An arginine stands in one of the target's loops, its long, positively charged side chain followed directly by a histidine and an isoleucine. The target is an IPT/TIG domain-containing protein from Euteleostomi, possibly a single domain of it, and the binder is an antibody Fv. Structures and outcomes here all come from computation, and no affinity has been measured.

Target sequence: MATPCIKAISPSEGWTTGGATVIIIGDNFFDGLQVIFGTMLVWSELITPHAIRVQTPPRHIPGVVEVTLSYKSKQFCKGTPGRFIYTVKVQAQLF

Starting binder: VH: EVQLVQSGAEVKKPGSSVKVSCKASGYTYRFPIIHWVRQAPGQSLEWIGYIILKNGDADYNQKFKNRATLTVDNPTNTAYMELSSLRSEDTAFYYCVNLSPDFSYWGQGTLVTVSS VL: DIQLTQSPSTLSASVGDRVTITCRASESLDVFGTQYLTWFQQKPGKAPKLLMYAASYLESGVPSRFSGSGSGTEFTLTISSLQPDDFATYYCQQLRGLRASFGQGTKVEVK

Here is the predicted structure of the unmutated complex.
């Protein structure tokens, strides 16, 4: 059995307020495989063995998080995790 | 907002088991990962383990691995912690907690008293 | 697993004192510049209250006399001018992955 792995995440950044749709691209995905953003389990939907759709959770800390996969308490992709960048939304100021 | 509501206090005899419930509500965009933490009166916080509410995947502090069992009931969004072969030193407040690097939501705690 | 060691275990102080509590981790808590270290405040008979997260971010509603610093394996919590409400036990906690650990606690008590 081949190990699930993440190759890409698109988009790879979003707001700290969360709620964005993101596609996890990779190999050997299966039903029941779970997506972890930092330490947060997220809503996810298996599209194909190569694609998982998620909704990003809100997060108070801006910056990079690891995106990993989990099943039966086993974590995958620890050596080469996906990365997602949380950015604080700044309200535009008119000049 | 996440709410965690635990079952009531328990008094148990040595050698018996206890099962504490924790009902979760109020989350969006994520599923709770419920941690269990205990604290004997006047003592430090002690991590027991976690369980993923969605599918029941659990992991344990090695100290408790042979006596603690974490389970879920998905239809009710309820996590359970069972501790077997109770001893007097298991007398403690037991908390379920939704722990995150940037927030924490604690249950109200369940006092478990083990006495002969 | 990651062990957290706090010092001191007990600290006697007076209102107005500057108080510093340290937490040492057996492994780095840094992941891409984020420090996965949390501080809790606990009073008798209450659940722990979130005080600071990511080592230095102050939780909403927490007074600005609380500050946190540190990175990697060494962290400090500072109370710049101790108030009567601050006599409590303080815990550091790590969650770099899914397996949590707590420090043994630091009790701040009246001198």
């Amino acid at each position: 059995m081949a190990t699930p792995c993440i190759k890409a995440i698109s988009p790879s950044e979003g707001w700290t307020t969360g709620g964005a749709t993101v596609i996890i691209i990779g190999d050997n995905f299966f039903d029941g495989l779970q997506v972890i953003f930092g330490t947060m389990l997220v809503w996810s939907e298996l599209i194909t063995p190569h694609a998982i759709r998620v909704q990003t959770p809100p997060r108070h800390i801006p910056g990079v998080v690891e995106v990993t996969l989990s099943y039966k308490s086993k974590q995958f992709c620890k050596g080469t995790p996906g990365r997602f960048i949380y950015t604080v939304k700044v309200q535009a100021q008119l000049f | 907002e996440v709410q965690l509501v635990q079952s009531g206090a328990e008094v148990k005899k040595p050698g018996s088991s206890v099962k504490v419930s924790c009902k979760a509500s109020g989350y969006t965009y994520r599923f709770p990962i419920i941690h269990w933490v205990r604290q004997a009166p006047g003592q430090s916080l002690e991590w027991i383990g976690y369980i993923i509410l969605k599918n029941g995947d659990a992991d344990y502090n090695q100290k408790f691995k042979n006596r603690a069992t974490l389970t879920v009931d998905n239809p009710t969004n309820t996590a359970y912690m069972e501790l077997s072969s109770l001893r007097s030193e298991d007398t403690a407040f037991y908390y379920c907690v939704n722990l995150s690097p940037d927030f924490s939501y604690w249950g109200q705690g369940t006092l478990v008293t083990v006495s002969s | 697993d990651i062990q957290l060691t706090q010092s001191p275990s007990t600290l006697s102080a007076s209102v107005g004192d500057r108080v510093t509590i340290t937490c040492r981790a057996s492994e780095s808590l840094d992941v891409f510049g984020t420090q996965y270290l949390t501080w809790f405040q606990q009073k008798p008979g209450k659940a722990p209250k979130l005080l600071m997260y990511a080592a230095s971010y102050l939780e909403s509603g927490v007074p600005s006399r609380f500050s946190g610093s540190g990175s990697g394996t060494e962290f400090t919590l500072t109370i710049s001018s101790l108030q009567p409400d601050d006599f409590a036990t303080y815990y550091c906690q790590q969650l770099r992955g899914l397996r949590a650990s707590f420090g043994q606690g630091t009790k701040v008590e009246v001198k």

Numbering runs sequentially along each chain. Binder residues are marked heavy or light, and unmarked residues belong to the target. The arginine is Arg59, and at the start it hydrogen-bonds to light Tyr36. Heavy CDR3 reaches Thr39, His60 and Ile61, heavy CDR1 lies against Leu41 and Trp43, and light CDR1 covers the strand residues Val64, Glu66 and Arg83. Each variant is compared with the template, meaning the best design so far.

If the binder takes on heavy Tyr29Phe and light Thr34Glu, its engagement with the target will likely be severely impaired. In the template, heavy Tyr29 rests on Pro58, while light Thr34 grazes Arg59, Ile61 and Val64. The variant has no reliable docked structure. A new charge beside two hydrophobic side chains could be costly, but its effect cannot be separated from that of the lost hydroxyl.

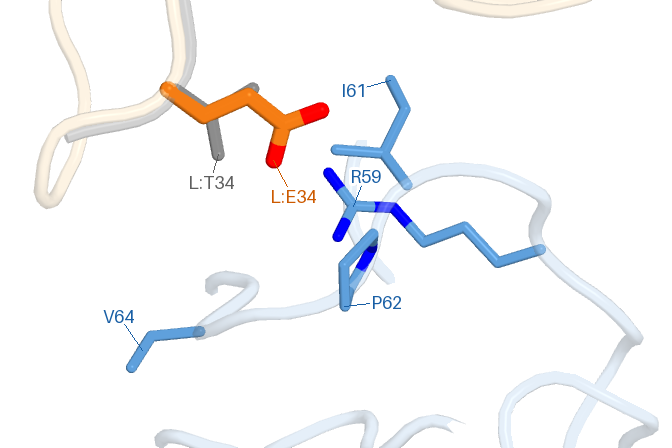
Light Thr34Glu laid onto the earlier pose near Arg59, Ile61 and Val64, with the old side chain gray, the new one orange and the target's residues blue. Throughout, dashed lines are the polar contacts of just the one model drawn; the text follows the consensus of the predictions, so the two can differ.

Applied to the template, light Gly97Gln is predicted to strongly disfavor binding. This CDR3 glycine only brushes Thr39, and with glutamine the complex cannot be placed with confidence. Perhaps there is no room for a side chain, or the loop needs a backbone shape that glycine adopts most easily.

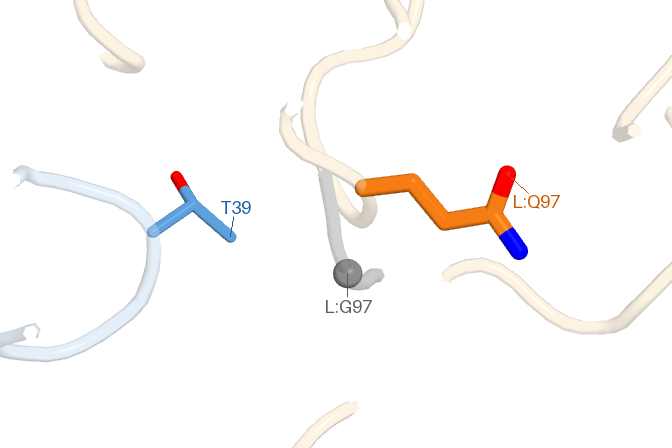
Light Gly97Gln beside Thr39.

Consider heavy Lys54Val and Pro101Asp with light Asp30Glu and Tyr36Gly. Predicted affinity is raised, and this variant becomes the template. Heavy Pro101 simply packs against Thr39, whereas the aspartate adds a backbone hydrogen bond to it and a salt bridge to Arg59. Heavy Ser100 also gains a hydrogen bond to Thr39. Light Gly36 gives up the tyrosine's bond to Arg59, heavy Val54 keeps little of the lysine's contact with Leu41, and light position 30 stays clear of the target. Pairing an acid with Arg59 is an attractive explanation, though the four swaps share the result.

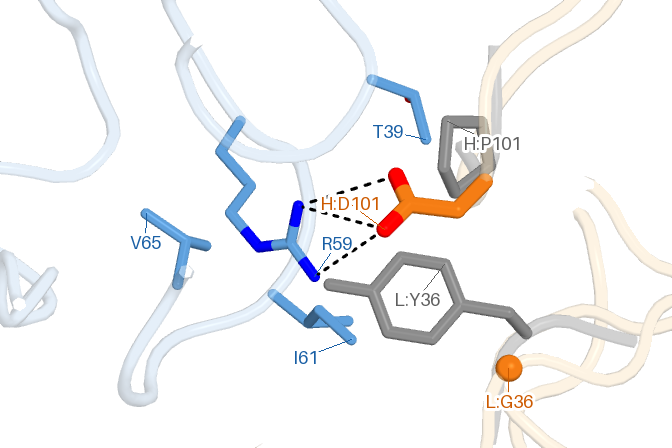
Heavy Pro101Asp and light Tyr36Gly with Thr39, Arg59, Ile61 and Val65.

Heavy Asn55Tyr gives a large predicted loss of affinity. The CDR2 asparagine sits at the edge of Gln34, barely in contact, yet the tyrosine variant finds no dependable pose. That faint contact explains little, although a bulky ring may not fit where the small amide does.

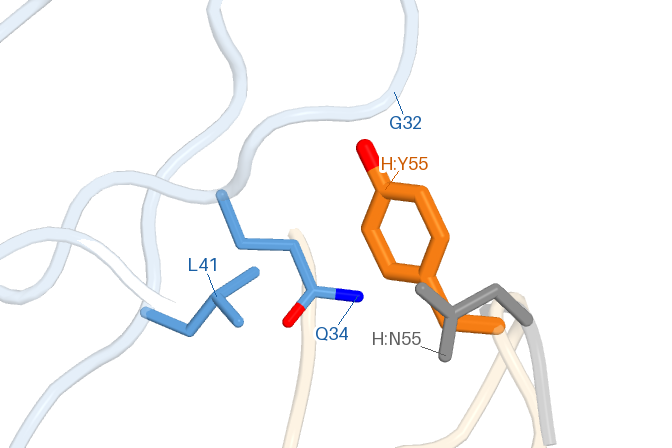
Heavy Asn55Tyr near Gly32, Gln34 and Leu41.

For this binder, light Phe32Tyr with light Gly36Arg is expected to help binding, and both CDR1 swaps enter the template. The tyrosine keeps the ring's packing on Val64, Glu66 and Arg83 but lets go of Val65 and Pro81. Where glycine makes no lasting contact, light Arg36 forms a salt bridge with Glu66, despite also approaching the positive Arg59. Light Thr34, light Ala54 and heavy Asp102 settle against Ile61. The bridge may outweigh the repulsion, but neither swap is tested alone.

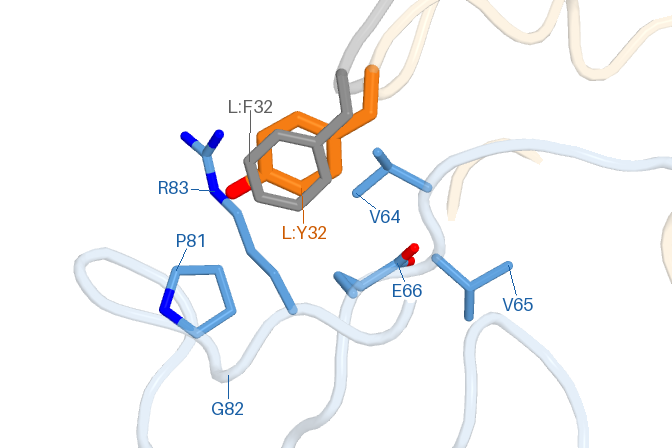
Light Phe32Tyr over Val64, Glu66, Pro81 and Arg83.

The modelled interface after heavy Thr28Arg and light Tyr53His is less stable. Heavy Thr28 makes a backbone hydrogen bond to Trp43, which disappears with arginine. Light Tyr53, a framework residue, covers both His60 and Ile61, while the smaller histidine reaches only Ile61. Light Thr34 and light Ala54 also leave Ile61, and new contacts from heavy Asp102 apparently do not compensate. Either swap could be responsible.

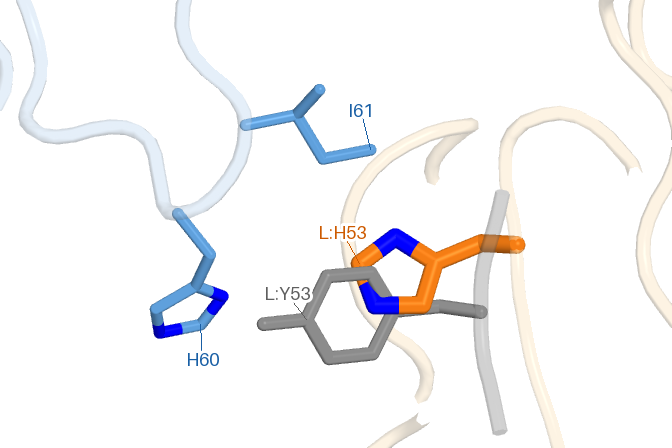
Light Tyr53His beside His60 and Ile61.

If the binder takes on heavy Ala58Ile and Asp102Ser along with light Arg36Leu and Tyr53Leu, its engagement will likely be much weaker. Heavy Ile58 retains the backbone hydrogen bond to Ser73. Heavy Ser102 stays on His60 but loses Ile61 and the bond to the His60 backbone. Light Leu36 cannot bridge to Glu66, and light Leu53 drops away from His60 and Ile61. The combined loss of charge pairing and loop coverage probably accounts for the decline.

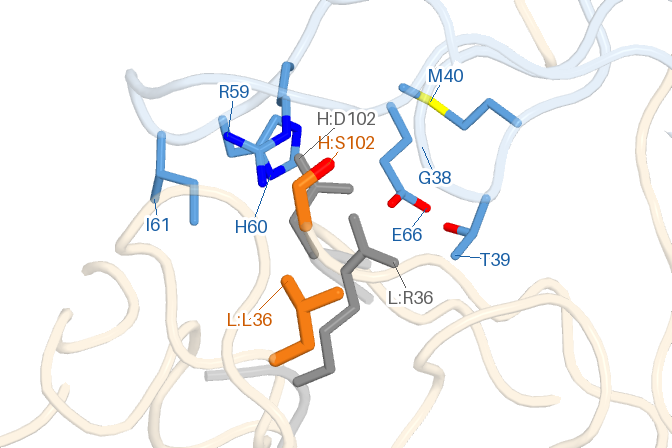
Heavy Asp102Ser and light Arg36Leu among Thr39, Arg59, His60, Ile61 and Glu66.

Applied to the template, heavy Tyr29Asn is predicted to be about binding-neutral, and it is not carried forward. The tyrosine lies across Gly19, Gln55, Pro57 and Pro58, whereas asparagine merely skims Trp43. Giving up that packing costs little, so the ring seems dispensable. This casts suspicion on light Thr34Glu in the first variant, though that variant has a different template and a different residue here.

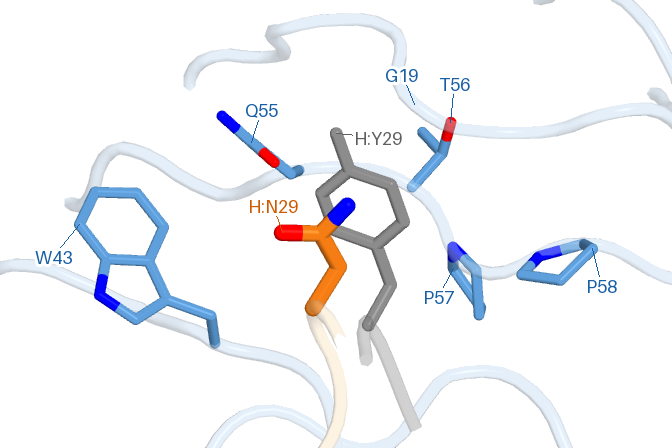
Heavy Tyr29Asn near Gly19, Trp43, Gln55, Pro57 and Pro58.

Consider heavy Asp102Ser alone. Relative to the template, computed affinity is lowered. Serine preserves the hydrogen bonds and packing with His60 but no longer touches Ile61, and neighboring heavy Asp101 loses a hydrogen bond to Thr39. Since the hold on His60 survives, the aspartate may contribute through its negative charge near Arg59 and His60, or by keeping CDR3 in shape.

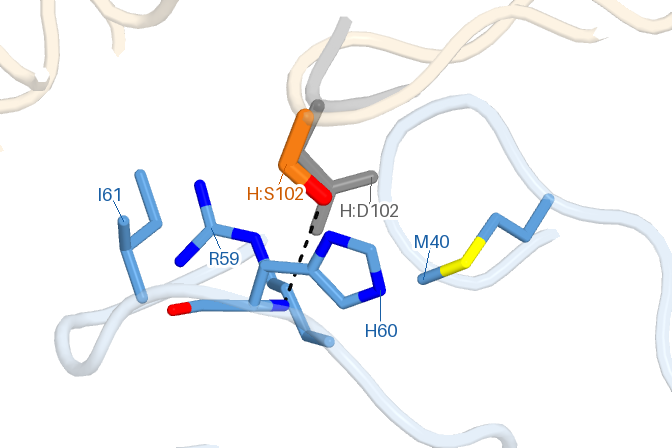
Heavy Asp102Ser with Met40, Arg59, His60 and Ile61.

Heavy Asp102Gly brings a steep predicted loss of affinity. The aspartate's contacts with His60 and Ile61 give way to a complex too uncertain to read. Glycine removes the charge, as serine does, but also removes all side-chain bonding and loosens the backbone, which may explain the larger penalty.

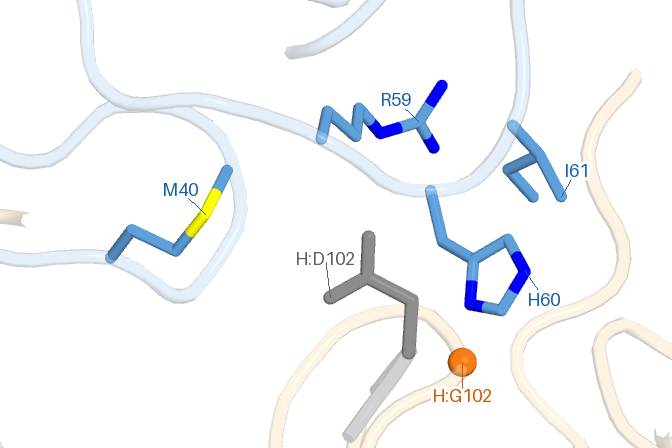
Heavy Asp102Gly with Met40, Arg59, His60 and Ile61.

For this binder, heavy Phe31Val with light Ala54Met is expected to hinder binding badly. Heavy Phe31 packs on Leu41 and Trp43 and pairs backbone to backbone with Leu41, while light Ala54 in CDR2 sits against Ile61. No convincing arrangement emerges for the variant. Valine may be too short to span its hydrophobic patch, methionine may crowd Ile61, or both.

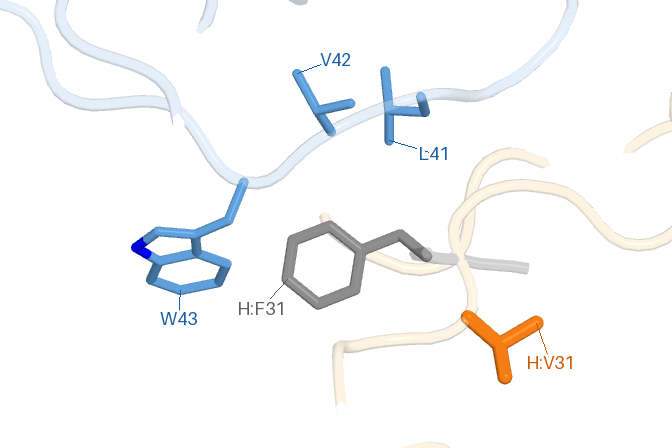
Heavy Phe31Val against Leu41, Val42 and Trp43.

The interface after heavy Ser100Leu and light Tyr32Asn is predicted to be far less stable. The template uses heavy Ser100 to hydrogen-bond with Thr39, and light Tyr32 to cover Val64, Glu66 and Arg83. The variant's placement is unresolved. Leucine adds bulk in CDR3 and asparagine removes a broad ring from the strands, so each offers a possible cause.

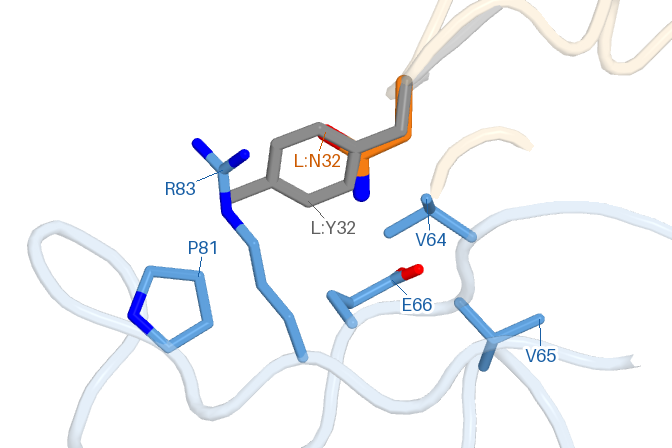
Light Tyr32Asn laid onto the earlier pose by Val64, Glu66 and Arg83.

If the binder takes on heavy Asp101Tyr and light Tyr32Asp, its engagement will likely be greatly impaired. Heavy Asp101 bonds to Thr39 and bridges to Arg59, and tyrosine cannot supply that charge. Light Asp32 would put a small acid near Glu66 in place of the ring. Without a trustworthy model of the complex, both explanations remain inferences.

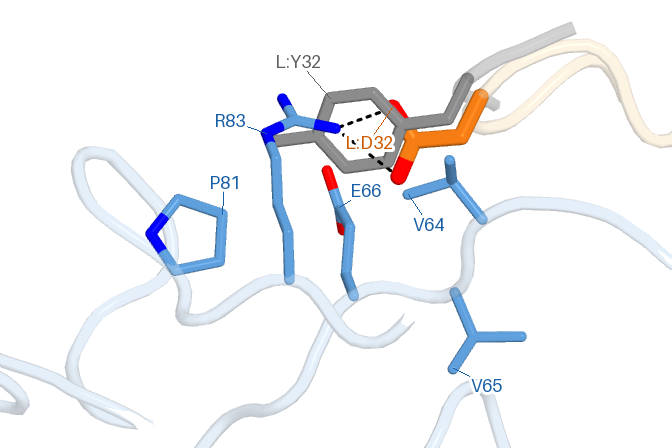
Light Tyr32Asp near Val64, Glu66 and Arg83.

Applied to the template, heavy Asp101Glu is predicted to favor binding, and it is kept. Glutamate retains the Arg59 salt bridge and the backbone hydrogen bond to Thr39, while dropping the aspartate's side-chain bond to Thr39. Light Thr34 gains a hydrogen bond to Arg59, although it and heavy Asp102 lose packing on Ile61. The extra methylene may let the acid meet Arg59 at a more comfortable angle.

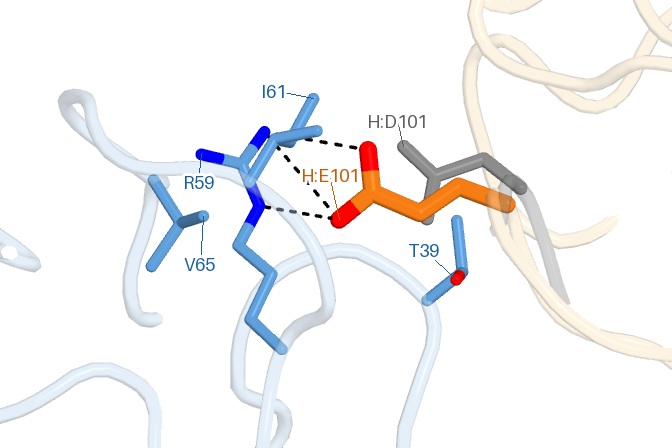
Heavy Asp101Glu with Thr39, Arg59, Ile61 and Val65.

Consider heavy Ala58Asn with light Leu95Ser. Modelled affinity falls relative to the template. The backbone bond from heavy position 58 to Ser73 persists, as it does with isoleucine. In light CDR3, serine barely reaches Thr39 where leucine packs against it, and light Arg36 loses Thr39 too. Thinner packing around that threonine is the likelier cause, though the swaps are not separated.

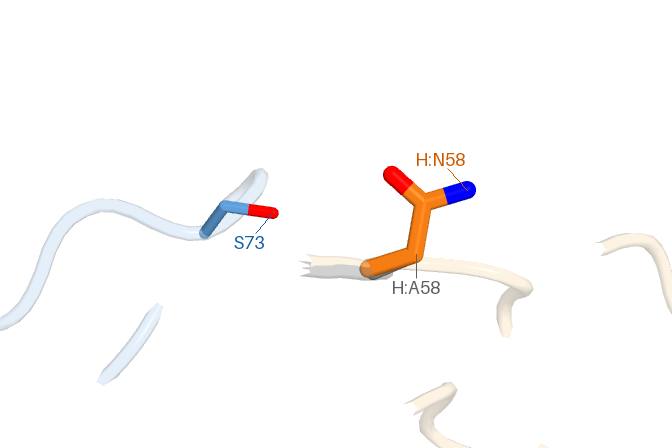
Heavy Ala58Asn beside Ser73.

Heavy Pro32Leu with heavy Ile33Leu gives a predicted gain in affinity, and the pair joins the template. The direct contacts hardly explain it: heavy Leu32 just grazes Leu41, which the proline does not reach, while heavy Leu33 loses the isoleucine's packing there. Elsewhere, heavy Phe31 adds Val42, light Tyr53 packs on Ile61, and heavy Ser100 trades its Thr39 hydrogen bond for packing on Met40. The swaps may act by reshaping CDR1 and shifting its neighbors.

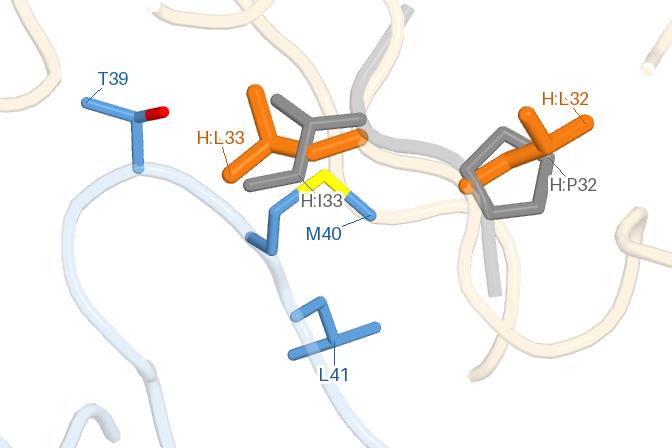
Heavy Pro32Leu and Ile33Leu near Thr39, Met40 and Leu41.

For this binder, heavy Asp102His with light Leu98Phe is expected to hinder binding sharply. Heavy Asp102 holds His60, and light Leu98 packs on Thr39 and Gln75. With two rings in their place, no credible pose is found. Losing the acid fits the serine and glycine results, but crowding by phenylalanine could also contribute.

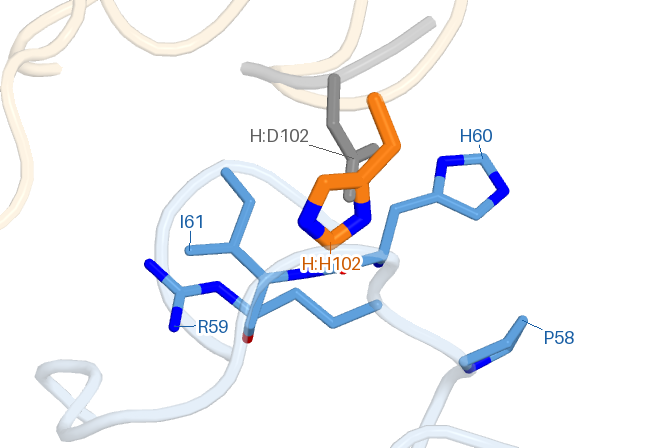
Heavy Asp102His laid onto the earlier pose beside Pro58, Arg59, His60 and Ile61.

The interface after heavy Asp57Lys and light Tyr32Phe, Leu95Ile and Leu98Ile is plausibly much less stable, with no well-defined complex in the prediction. Heavy Asp57 packs on Lys72 and bonds to its backbone, so lysine would bring like charges together. Both light leucines rest on Thr39, where isoleucine's branching may fit poorly. Phenylalanine at light position 32 covers the strands in earlier templates, making it a weaker suspect, but no swap is isolated.

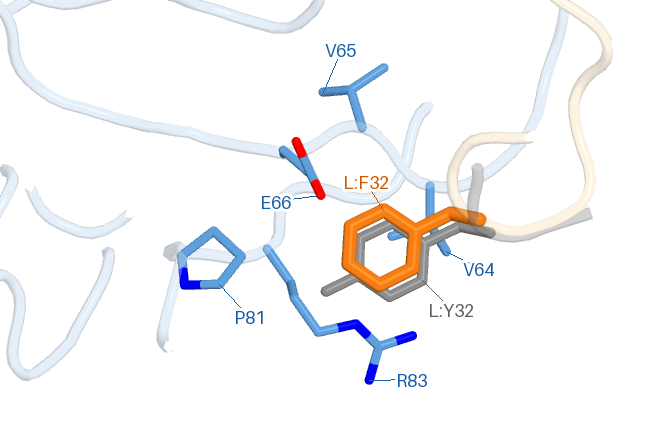
Light Tyr32Phe over Val64, Val65, Glu66 and Arg83.

The best design overall is the template that includes the two heavy CDR1 leucines. It carries heavy Pro32Leu, Ile33Leu, Lys54Val and Pro101Glu, with light Asp30Glu, Phe32Tyr and Tyr36Arg. Its interface is modelled with confidence, and its predicted binding is far better than at the start.

Final binder: VH: EVQLVQSGAEVKKPGSSVKVSCKASGYTYRFLLIHWVRQAPGQSLEWIGYIILVNGDADYNQKFKNRATLTVDNPTNTAYMELSSLRSEDTAFYYCVNLSEDFSYWGQGTLVTVSS VL: DIQLTQSPSTLSASVGDRVTITCRASESLEVYGTQRLTWFQQKPGKAPKLLMYAASYLESGVPSRFSGSGSGTEFTLTISSLQPDDFATYYCQQLRGLRASFGQGTKVEVK

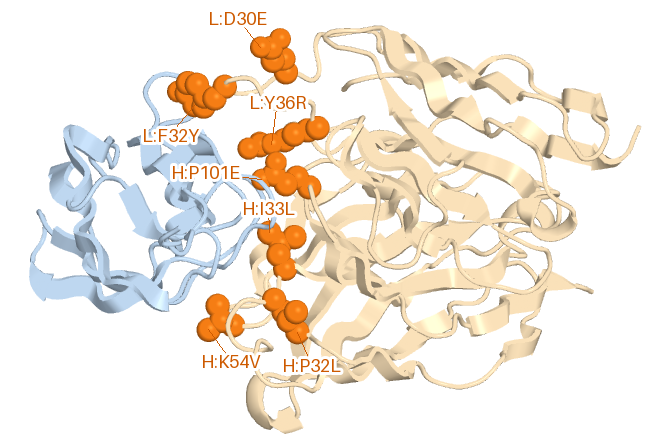
The final complex, with the target pale blue, the binder pale orange and side chains that differ from the start shown as orange spheres.

The predictions favor a binder that meets the Arg59 loop with acids: glutamate over aspartate at heavy 101 to bridge to Arg59, and aspartate at heavy 102 against His60. These preferences have the firmest support, since single swaps test them. Evidence from combined swaps favors arginine at light 36 to pair with Glu66, and aromatic rings at light 32 over Val64 and Arg83, at light 53 over His60 and Ile61, and at heavy 31 over Leu41 and Trp43. It also supports leucines at light 95 and 98 around Thr39 and an acid at heavy 57 beside Lys72. The ring at heavy 29 appears optional. The changes to avoid are removing either heavy CDR3 acid, shrinking the side chains that cover the hydrophobic patches, and adding bulk at light Gly97 or heavy Asn55, where even a faint contact seems to leave little room.